# Mutating a nanobody against a Tessaracoccus antidote protein

The target is a putative addiction module antidote protein from Tessaracoccus sp. MC1627, possibly just one domain of it.

Target sequence: MTTKKTEKSTPFDAADYLDGIDDVPSYLEIALEESAEDPTAVPRALGVIARSQNMSELARRVGMSRDGLYKALSDQGNPTWSTVLKVTNALGLRFTLHAA

Starting nanobody: QVQLVESGGGLVQAGGSLRLSCAASGATSSLVFMTWFRQAPGKEREFVAAVMWRGRGTTYLPSVKGRFTISRDNAKNTVYLQMSSLKPEDTAVYYCGGKVRLGGLGVEDIDYWGQGTQVTVSS

Predicted structure:
């Protein structure tokens, strides 16, 4: 029997078990904190939020097909900065920058 | 380092209720999710519930949704699992898990584990 650590990286998607994310700003603030060490943290977090809420409505607001937005925010996606800004704006959020 | 200690397990009849507690200590400000998993004999450890430590989001395994409630008390660094309408198939060792990064909620994604507490539901 093989172990489940490395070979069986779970296809586990947090969105499949989240009944909803009631505090989207808090979720994204955590992703922003993580982005100092992981530049993919914010796009991935947006993907979880989009899948847990209403992907079709979000896609409509940002001017993308549902499938296009899904792929852009997937684990293998590489969204443009424009896409990230449109999604965060559609969620009612703004980025804030601070000098190090 | 975060240390997790579960309590509240025991023997209960089907249809009964039980509340599990998980006390966290150490670097608890790093926590993002607190979770409950369970493992029945001969089975894989499976996700049961999660709550955002810095937020309000919760999620549940579909088979326990409506019967189990996860909650937290950050002042006490404690997460709870209120289990109601218990069934024999809920019999398992219940583990508290702590996660310090966003991401998946599989067993491999959990950063800290407690020792587990046994829940036995008799028919």
């Amino acid at each position: 029997m093989t172990t489940k650590k490395t070979e069986k990286s779970t296809p586990f998607d947090a969105a499949d078990y989240l009944d909803g994310i009631d505090d989207v700003p808090s979720y994204l603030e955590i992703a922003l904190e993580e982005s100092a060490e992981d530049p993919t943290a914010v796009p991935r977090a947006l993907g979880v939020i989009a899948r847990s809420q209403n992907m079709s409505e979000l896609a409509r607001r940002v001017g993308m097909s549902r499938d296009g937005l899904y792929k852009a925010l997937s684990d293998q996606g590489n969204p443009t900065w424009s896409t990230v800004l449109k999604v965060t704006n559609a969620l009612g959020l703004r980025f804030t920058l601070h000098a190090a | 380092q975060v240390q997790l200690v579960e309590s509240g397990g025991g023997l209960v009849q089907a249809g009964g209720s039980l509340r599990l507690s998980c006390a966290a200590s150490g670097a608890t400000s790093s926590l993002v999710f607190m979770t409950w998993f369970r493992q029945a004999p001969g089975k894989e450890r499976e996700f049961v519930a999660a709550v955002m430590w810095r937020g309000r989001g919760t999620t549940y395994l579909p088979s326990v949704k409506g019967r189990f409630t996860i909650s937290r008390d950050n002042a006490k660094n404690t997460v709870y699992l209120q289990m109601s309408s218990l069934k024999p198939e809920d019999t398992a060792v219940y583990y508290c898990g702590g996660k310090v990064r966003l991401g998946g909620l599989g067993v491999e994604d959990i950063d800290y584990w407690g020792q587990g507490t046994q829940v036995t539901v008799s028919s």

The site is an acidic, partly hydrophobic stretch near the target's N-terminus. Initially, the nanobody's CDR2 and neighbouring framework meet target Y17, L18 and D19, while CDR3 lies against the helix bearing target Y27, I30, A31 and E34. Numbering is sequential along each chain, not by an antibody scheme.

All structures and binding effects here are computed rather than measured, and could be mistaken. Each round mutates the incumbent, the best nanobody so far.

## Round 1: R56H

Q: Would R56H be expected to raise or lower binding relative to the starting incumbent?

A: Neither; it would likely change little. In CDR2, R56 only grazes target D22 and D23. Histidine makes a backbone hydrogen bond to D23 and the pose shifts, without evident benefit. The incumbent stays.

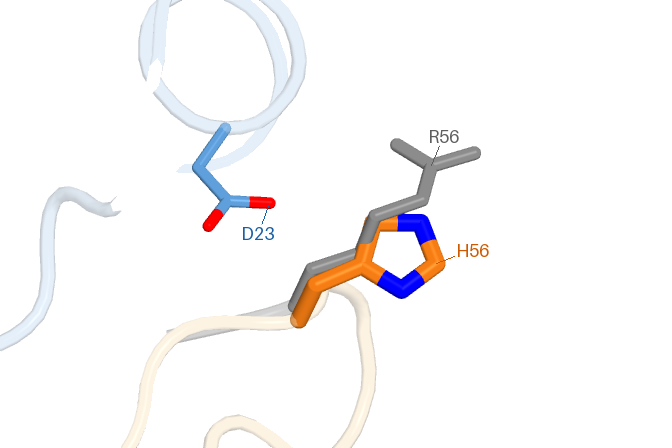
R56H near target D23, with the old binder laid onto the new pose; close-ups show old side chains in gray, new ones in orange and target residues in blue. Throughout, dashed lines are the polar contacts of just the one model drawn; the text goes by what most predictions agree on, which may be fewer bonds.

## Round 2: G103R

Q: Is the G103R variant predicted to bind less well than the incumbent?

A: No, better. This CDR3 glycine hardly reaches target A14. Arginine forms a salt bridge with target D75 and rests against target R44, despite their like charges. The pose shifts, bringing nanobody F33 onto target L18 and nanobody F47 onto target A14, so the gain may extend beyond the new charge pair. G103R is kept.

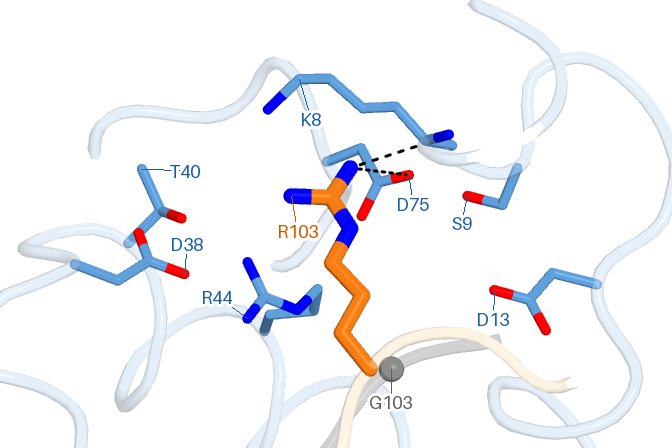
G103R with target residues including D13, R44 and D75.

## Round 3: R56N/T58W

Q: Can R56N/T58W out-bind the incumbent in the model?

A: Yes, it can. Asparagine trades arginine's salt bridge with target D22 for hydrogen bonds to that residue, including a backbone pairing. Tryptophan extends threonine's backbone pairing with target D19 to G20, and lies across D19, G20 and D22. CDR2 seems to fit this strand more closely, though neither mutation can claim sole credit. Both carry forward.

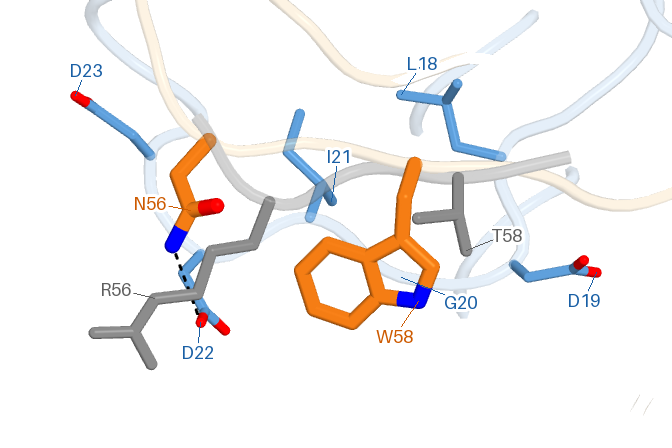
R56N/T58W along target L18 through D23.

## Round 4: G55H/N56H/L105V

Q: How would G55H/N56H/L105V change the predicted interaction?

A: It would weaken it greatly, leaving no reliable pose. In the incumbent, G55 skims target D23 and S26, N56 bonds to target D22, and CDR3's L105 touches target A14. Adjacent histidines may crowd CDR2, but the cause is unresolved. The incumbent stays.

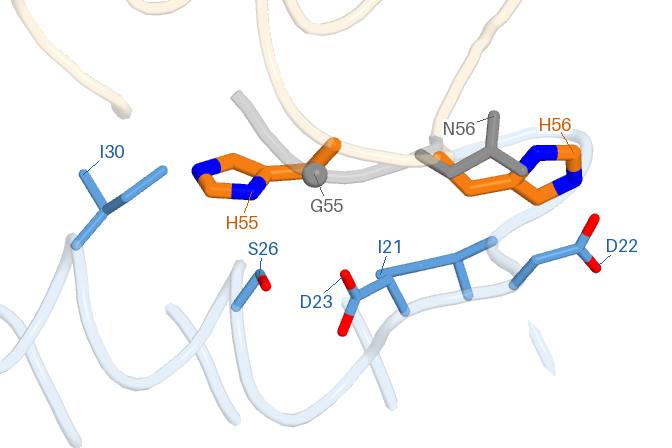
G55H/N56H laid onto the earlier pose, near target D22, D23 and S26.

## Round 5: G55R/L102I/R103F

Q: Does G55R/L102I/R103F bring about stronger predicted binding?

A: No, binding weakens. R55 gains salt bridges with target E29 and E33, but as the pose shifts, nanobody R54 loses target I30 and E33. I102 preserves leucine's helix contacts. F103 lies against target A41, R44 and A45 and gives up the D75 salt bridge. The losses apparently outweigh the gains, and the variant is dropped.

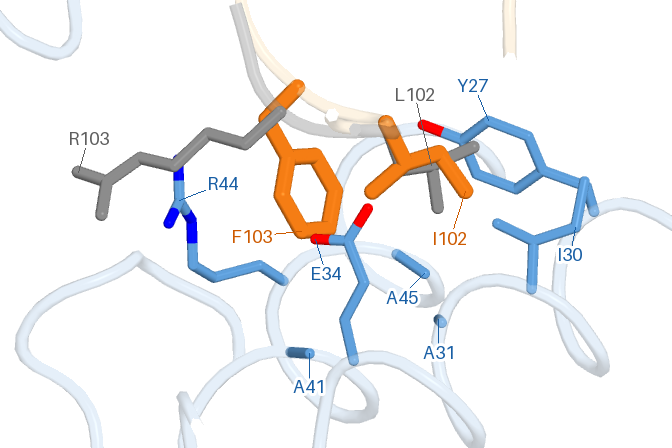
L102I/R103F beside target Y27, I30, E34 and R44.

## Round 6: F33Y/N56Q

Q: Would F33Y/N56Q be expected to raise or lower binding?

A: Lower it sharply, most likely; no dependable pose emerges. Tyrosine adds a hydroxyl where CDR1's F33 meets hydrophobic target L18, and glutamine's extra length could disturb the hydrogen bonding to target D22. Either might be responsible, and neither is kept.

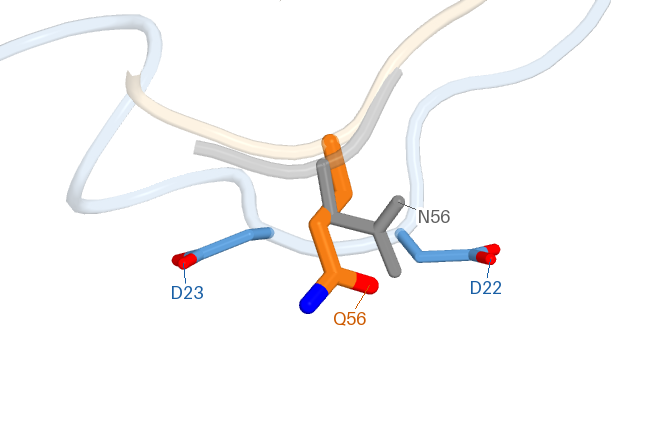
N56Q near target D22 and D23.

## Round 7: G55K/N56R/V100E/G104L

Q: Is G55K/N56R/V100E/G104L predicted to bind less well than the incumbent?

A: Yes, far less well, with no trustworthy placement. Besides replacing N56, it puts a negative charge where V100 brushes target E34, and adds bulk at glycines beside target S26 and A15. Repulsion or lost loop flexibility could contribute. The incumbent stays.

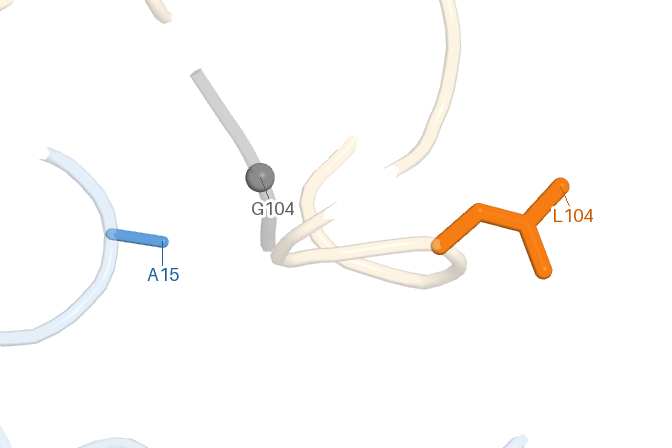
G104L laid onto the earlier pose, near target A15.

## Round 8: R54Y/N56L/L105I

Q: Can R54Y/N56L/L105I out-bind the incumbent in the model?

A: No, it falls far short, and its pose is uncertain. Tyrosine cannot reproduce R54's salt bridge with target E33, and leucine's side chain cannot hydrogen-bond to target D22. CDR2 may be too nonpolar for this acidic patch, though L105I, beside target A14, could also matter. None carries forward.

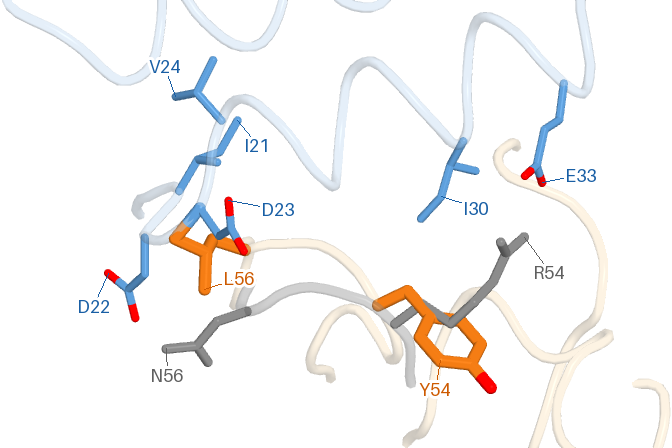
R54Y/N56L near target D22, I30 and E33.

## Round 9: F33L/W58F/L102F

Q: How would F33L/W58F/L102F change the predicted interaction?

A: It would weaken it severely, with no convincing pose. F33L and W58F shrink side chains resting on target L18 and the D19 strand, while L102F enlarges one seated against the target helix. Shape probably matters beyond hydrophobicity. The incumbent stays.

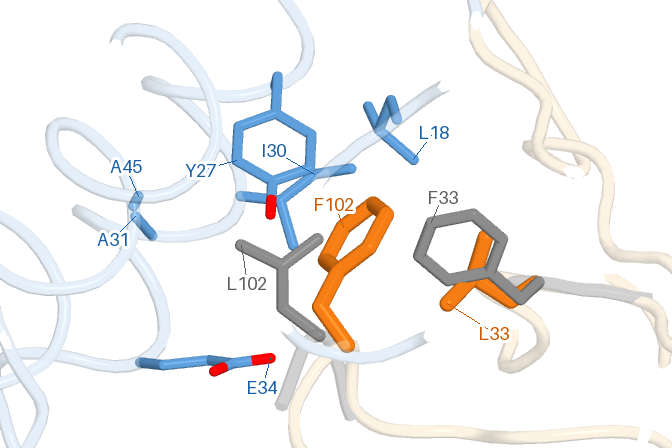
F33L/L102F laid onto the earlier pose, near target L18, Y27, I30 and E34.

## Round 10: N56R/R103K/L105I

Q: Does N56R/R103K/L105I bring about stronger predicted binding?

A: No, binding weakens. R56 retains the backbone pairing with target D22 but loses asparagine's additional hydrogen bond. K103 remains near positive target R44 without the compensating D75 salt bridge. I105 stays on target A14 and adds a backbone hydrogen bond to target D13, apparently too little to offset these losses. The variant is dropped.

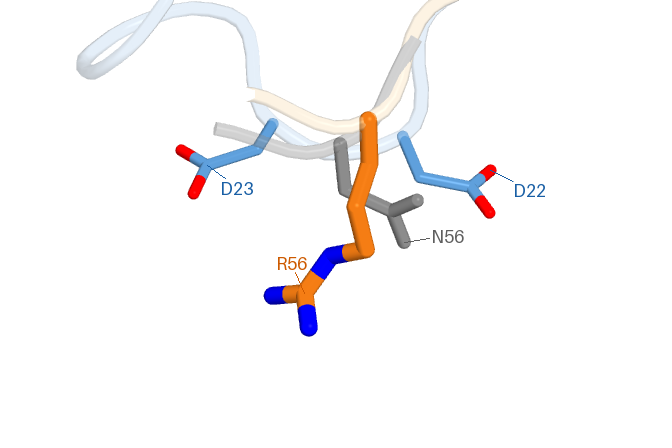
N56R beside target D22 and D23.

## Round 11: R54K/R103K/G104Y

Q: Would R54K/R103K/G104Y be expected to raise or lower binding?

A: Lower it greatly, most likely, with no settled pose. The lysines preserve charge but have less reach than the arginines bridging to target E33 and D75. Tyrosine may also be too large for G104's place beside target A15. The incumbent stays.

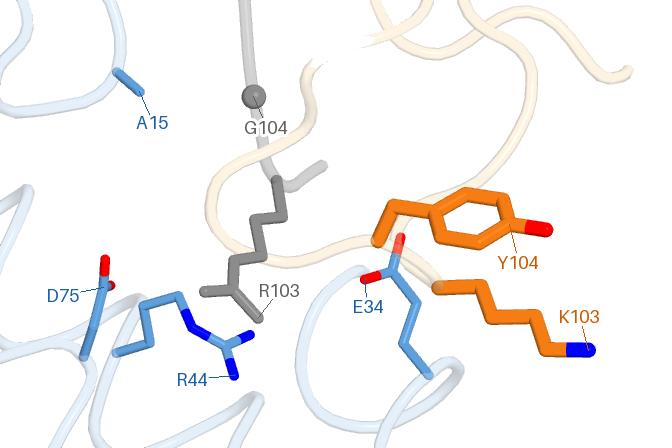
R103K/G104Y laid onto the earlier pose, near target A15, R44 and D75.

## Round 12: G57V/V100I/L105I

Q: Is G57V/V100I/L105I predicted to bind less well than the incumbent?

A: Yes, much less well, and it cannot be reliably placed. G57 sits beside target L18, G20 and I21, where branched valine might disrupt the neighbouring backbone pairing. The isoleucines, near target E34 and A14, are milder changes but cannot be ruled out. None is kept.

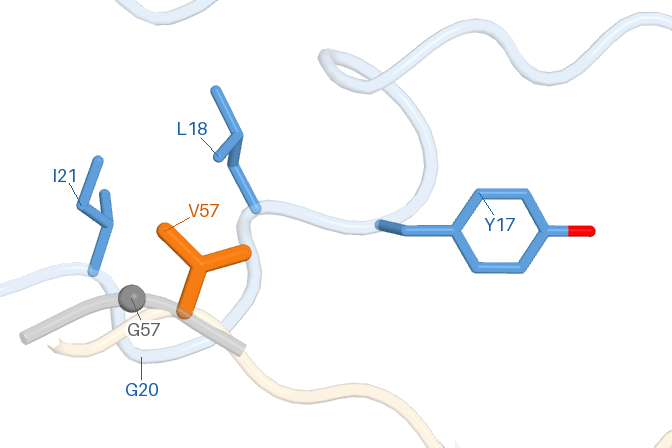
G57V near target Y17, L18, G20 and I21.

## Round 13: V100L/L105F/G106F

Q: Can V100L/L105F/G106F out-bind the incumbent in the model?

A: Yes, it can. F105 extends leucine's contact with target A14 to A15 and makes a backbone hydrogen bond to target D13. F106 rests on D13, where glycine had no lasting contact. L100, like valine, only brushes target E34. The rings plausibly help by covering more surface, although they are not tested separately. All three carry forward.

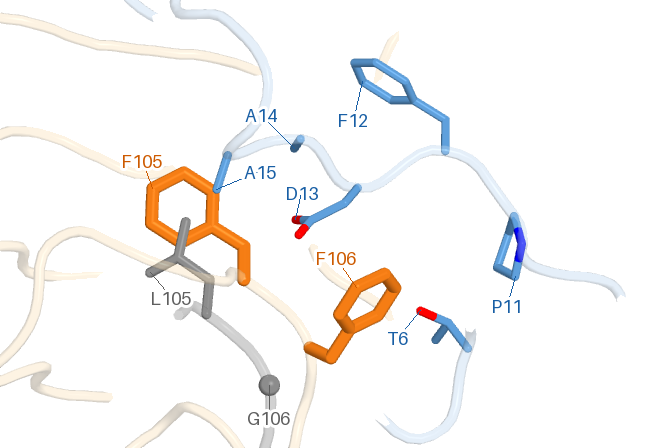
L105F/G106F beside target P11 through A15.

## Round 14: G57S/F106Y

Q: How would G57S/F106Y change the predicted interaction?

A: It would weaken it greatly. S57 grazes target I21, D22 and D23 instead of G20 and I21, and Y106 touches target F12 instead of D13. Nanobody T59 loses its hydrogen bond to target D19, and nanobody R54 leaves target I30. The added hydroxyls may unsettle the fit, but these changes do not clearly explain so large a drop. The incumbent stays.

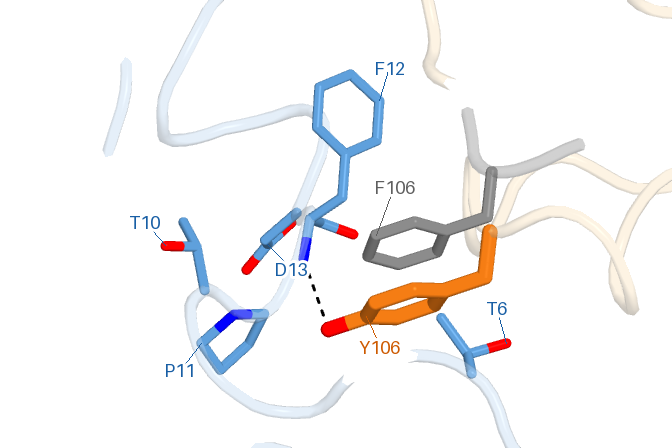
F106Y near target P11, F12 and D13.

## Round 15: R54K/G57A/K99R/E108D

Q: Does R54K/G57A/K99R/E108D bring about stronger predicted binding?

A: Yes, stronger binding results. Alanine turns glycine's glancing contact with target I21 into packing, and nanobody F106 gains target F12. Yet K54 surrenders arginine's contacts with target I30 and E33, and nanobody F33 leaves target L18. Positions 99 and 108 make no lasting target contact before or after. Alanine's small methyl group is a plausible contributor, but is not isolated. All four are kept.

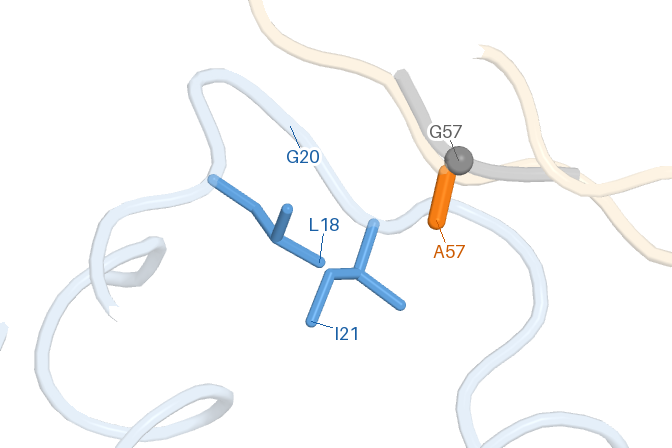
G57A beside target L18, G20 and I21.

## Round 16: L102Y

Q: Would L102Y be expected to raise or lower binding?

A: Lower it drastically, most likely; no reliable pose remains. L102 nestles against target Y27, I30, A31 and E34, with a backbone hydrogen bond to E34. This lone mutation suggests that a large ring does not fit, consistent with round 9 and with isoleucine's preserved contacts in round 5. Leucine stays.

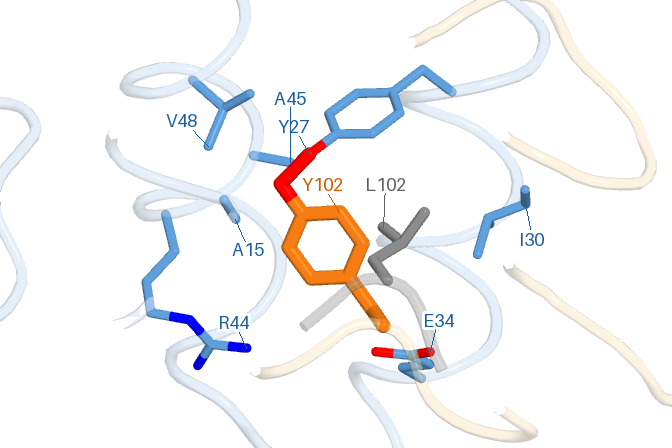
L102Y near target Y27, I30, E34 and R44.

## What the target wants from a binder

The best design overall comes from round 15. It is predicted to bind far better than the start, with a confidently modelled interface.

Final nanobody: QVQLVESGGGLVQAGGSLRLSCAASGATSSLVFMTWFRQAPGKEREFVAAVMWKGNAWTYLPSVKGRFTISRDNAKNTVYLQMSSLKPEDTAVYYCGGRLRLRGFFVDDIDYWGQGTQVTVSS

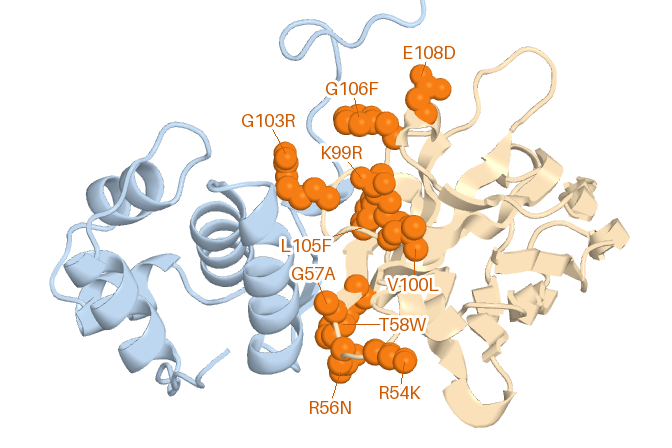
The final complex, with the target pale blue, the binder pale orange and side chains that differ from the start as orange spheres.

Along target D19 through D23, the predictions favor backbone pairing from CDR2, with short, polar N56, small A57 and broad W58. Nanobody T59, Y60 and K65 also hold target D19.

On the target helix, they favor aliphatic L102, flanked by nanobody V32, F33 and M52, with R101 bridging to target E37. They also favor arginine at 103, which ends up paired with target D16, and phenylalanines at 105 and 106 covering target P11 through A15. The salt bridge from position 54 appears dispensable.

The clearest thing to avoid is tyrosine at 102, and probably phenylalanine too. Replacing N56, R103 or the glycines at 55 and 104, or putting valine or serine at 57, also accompanies weaker predicted binding, though only ever in combination with other mutations.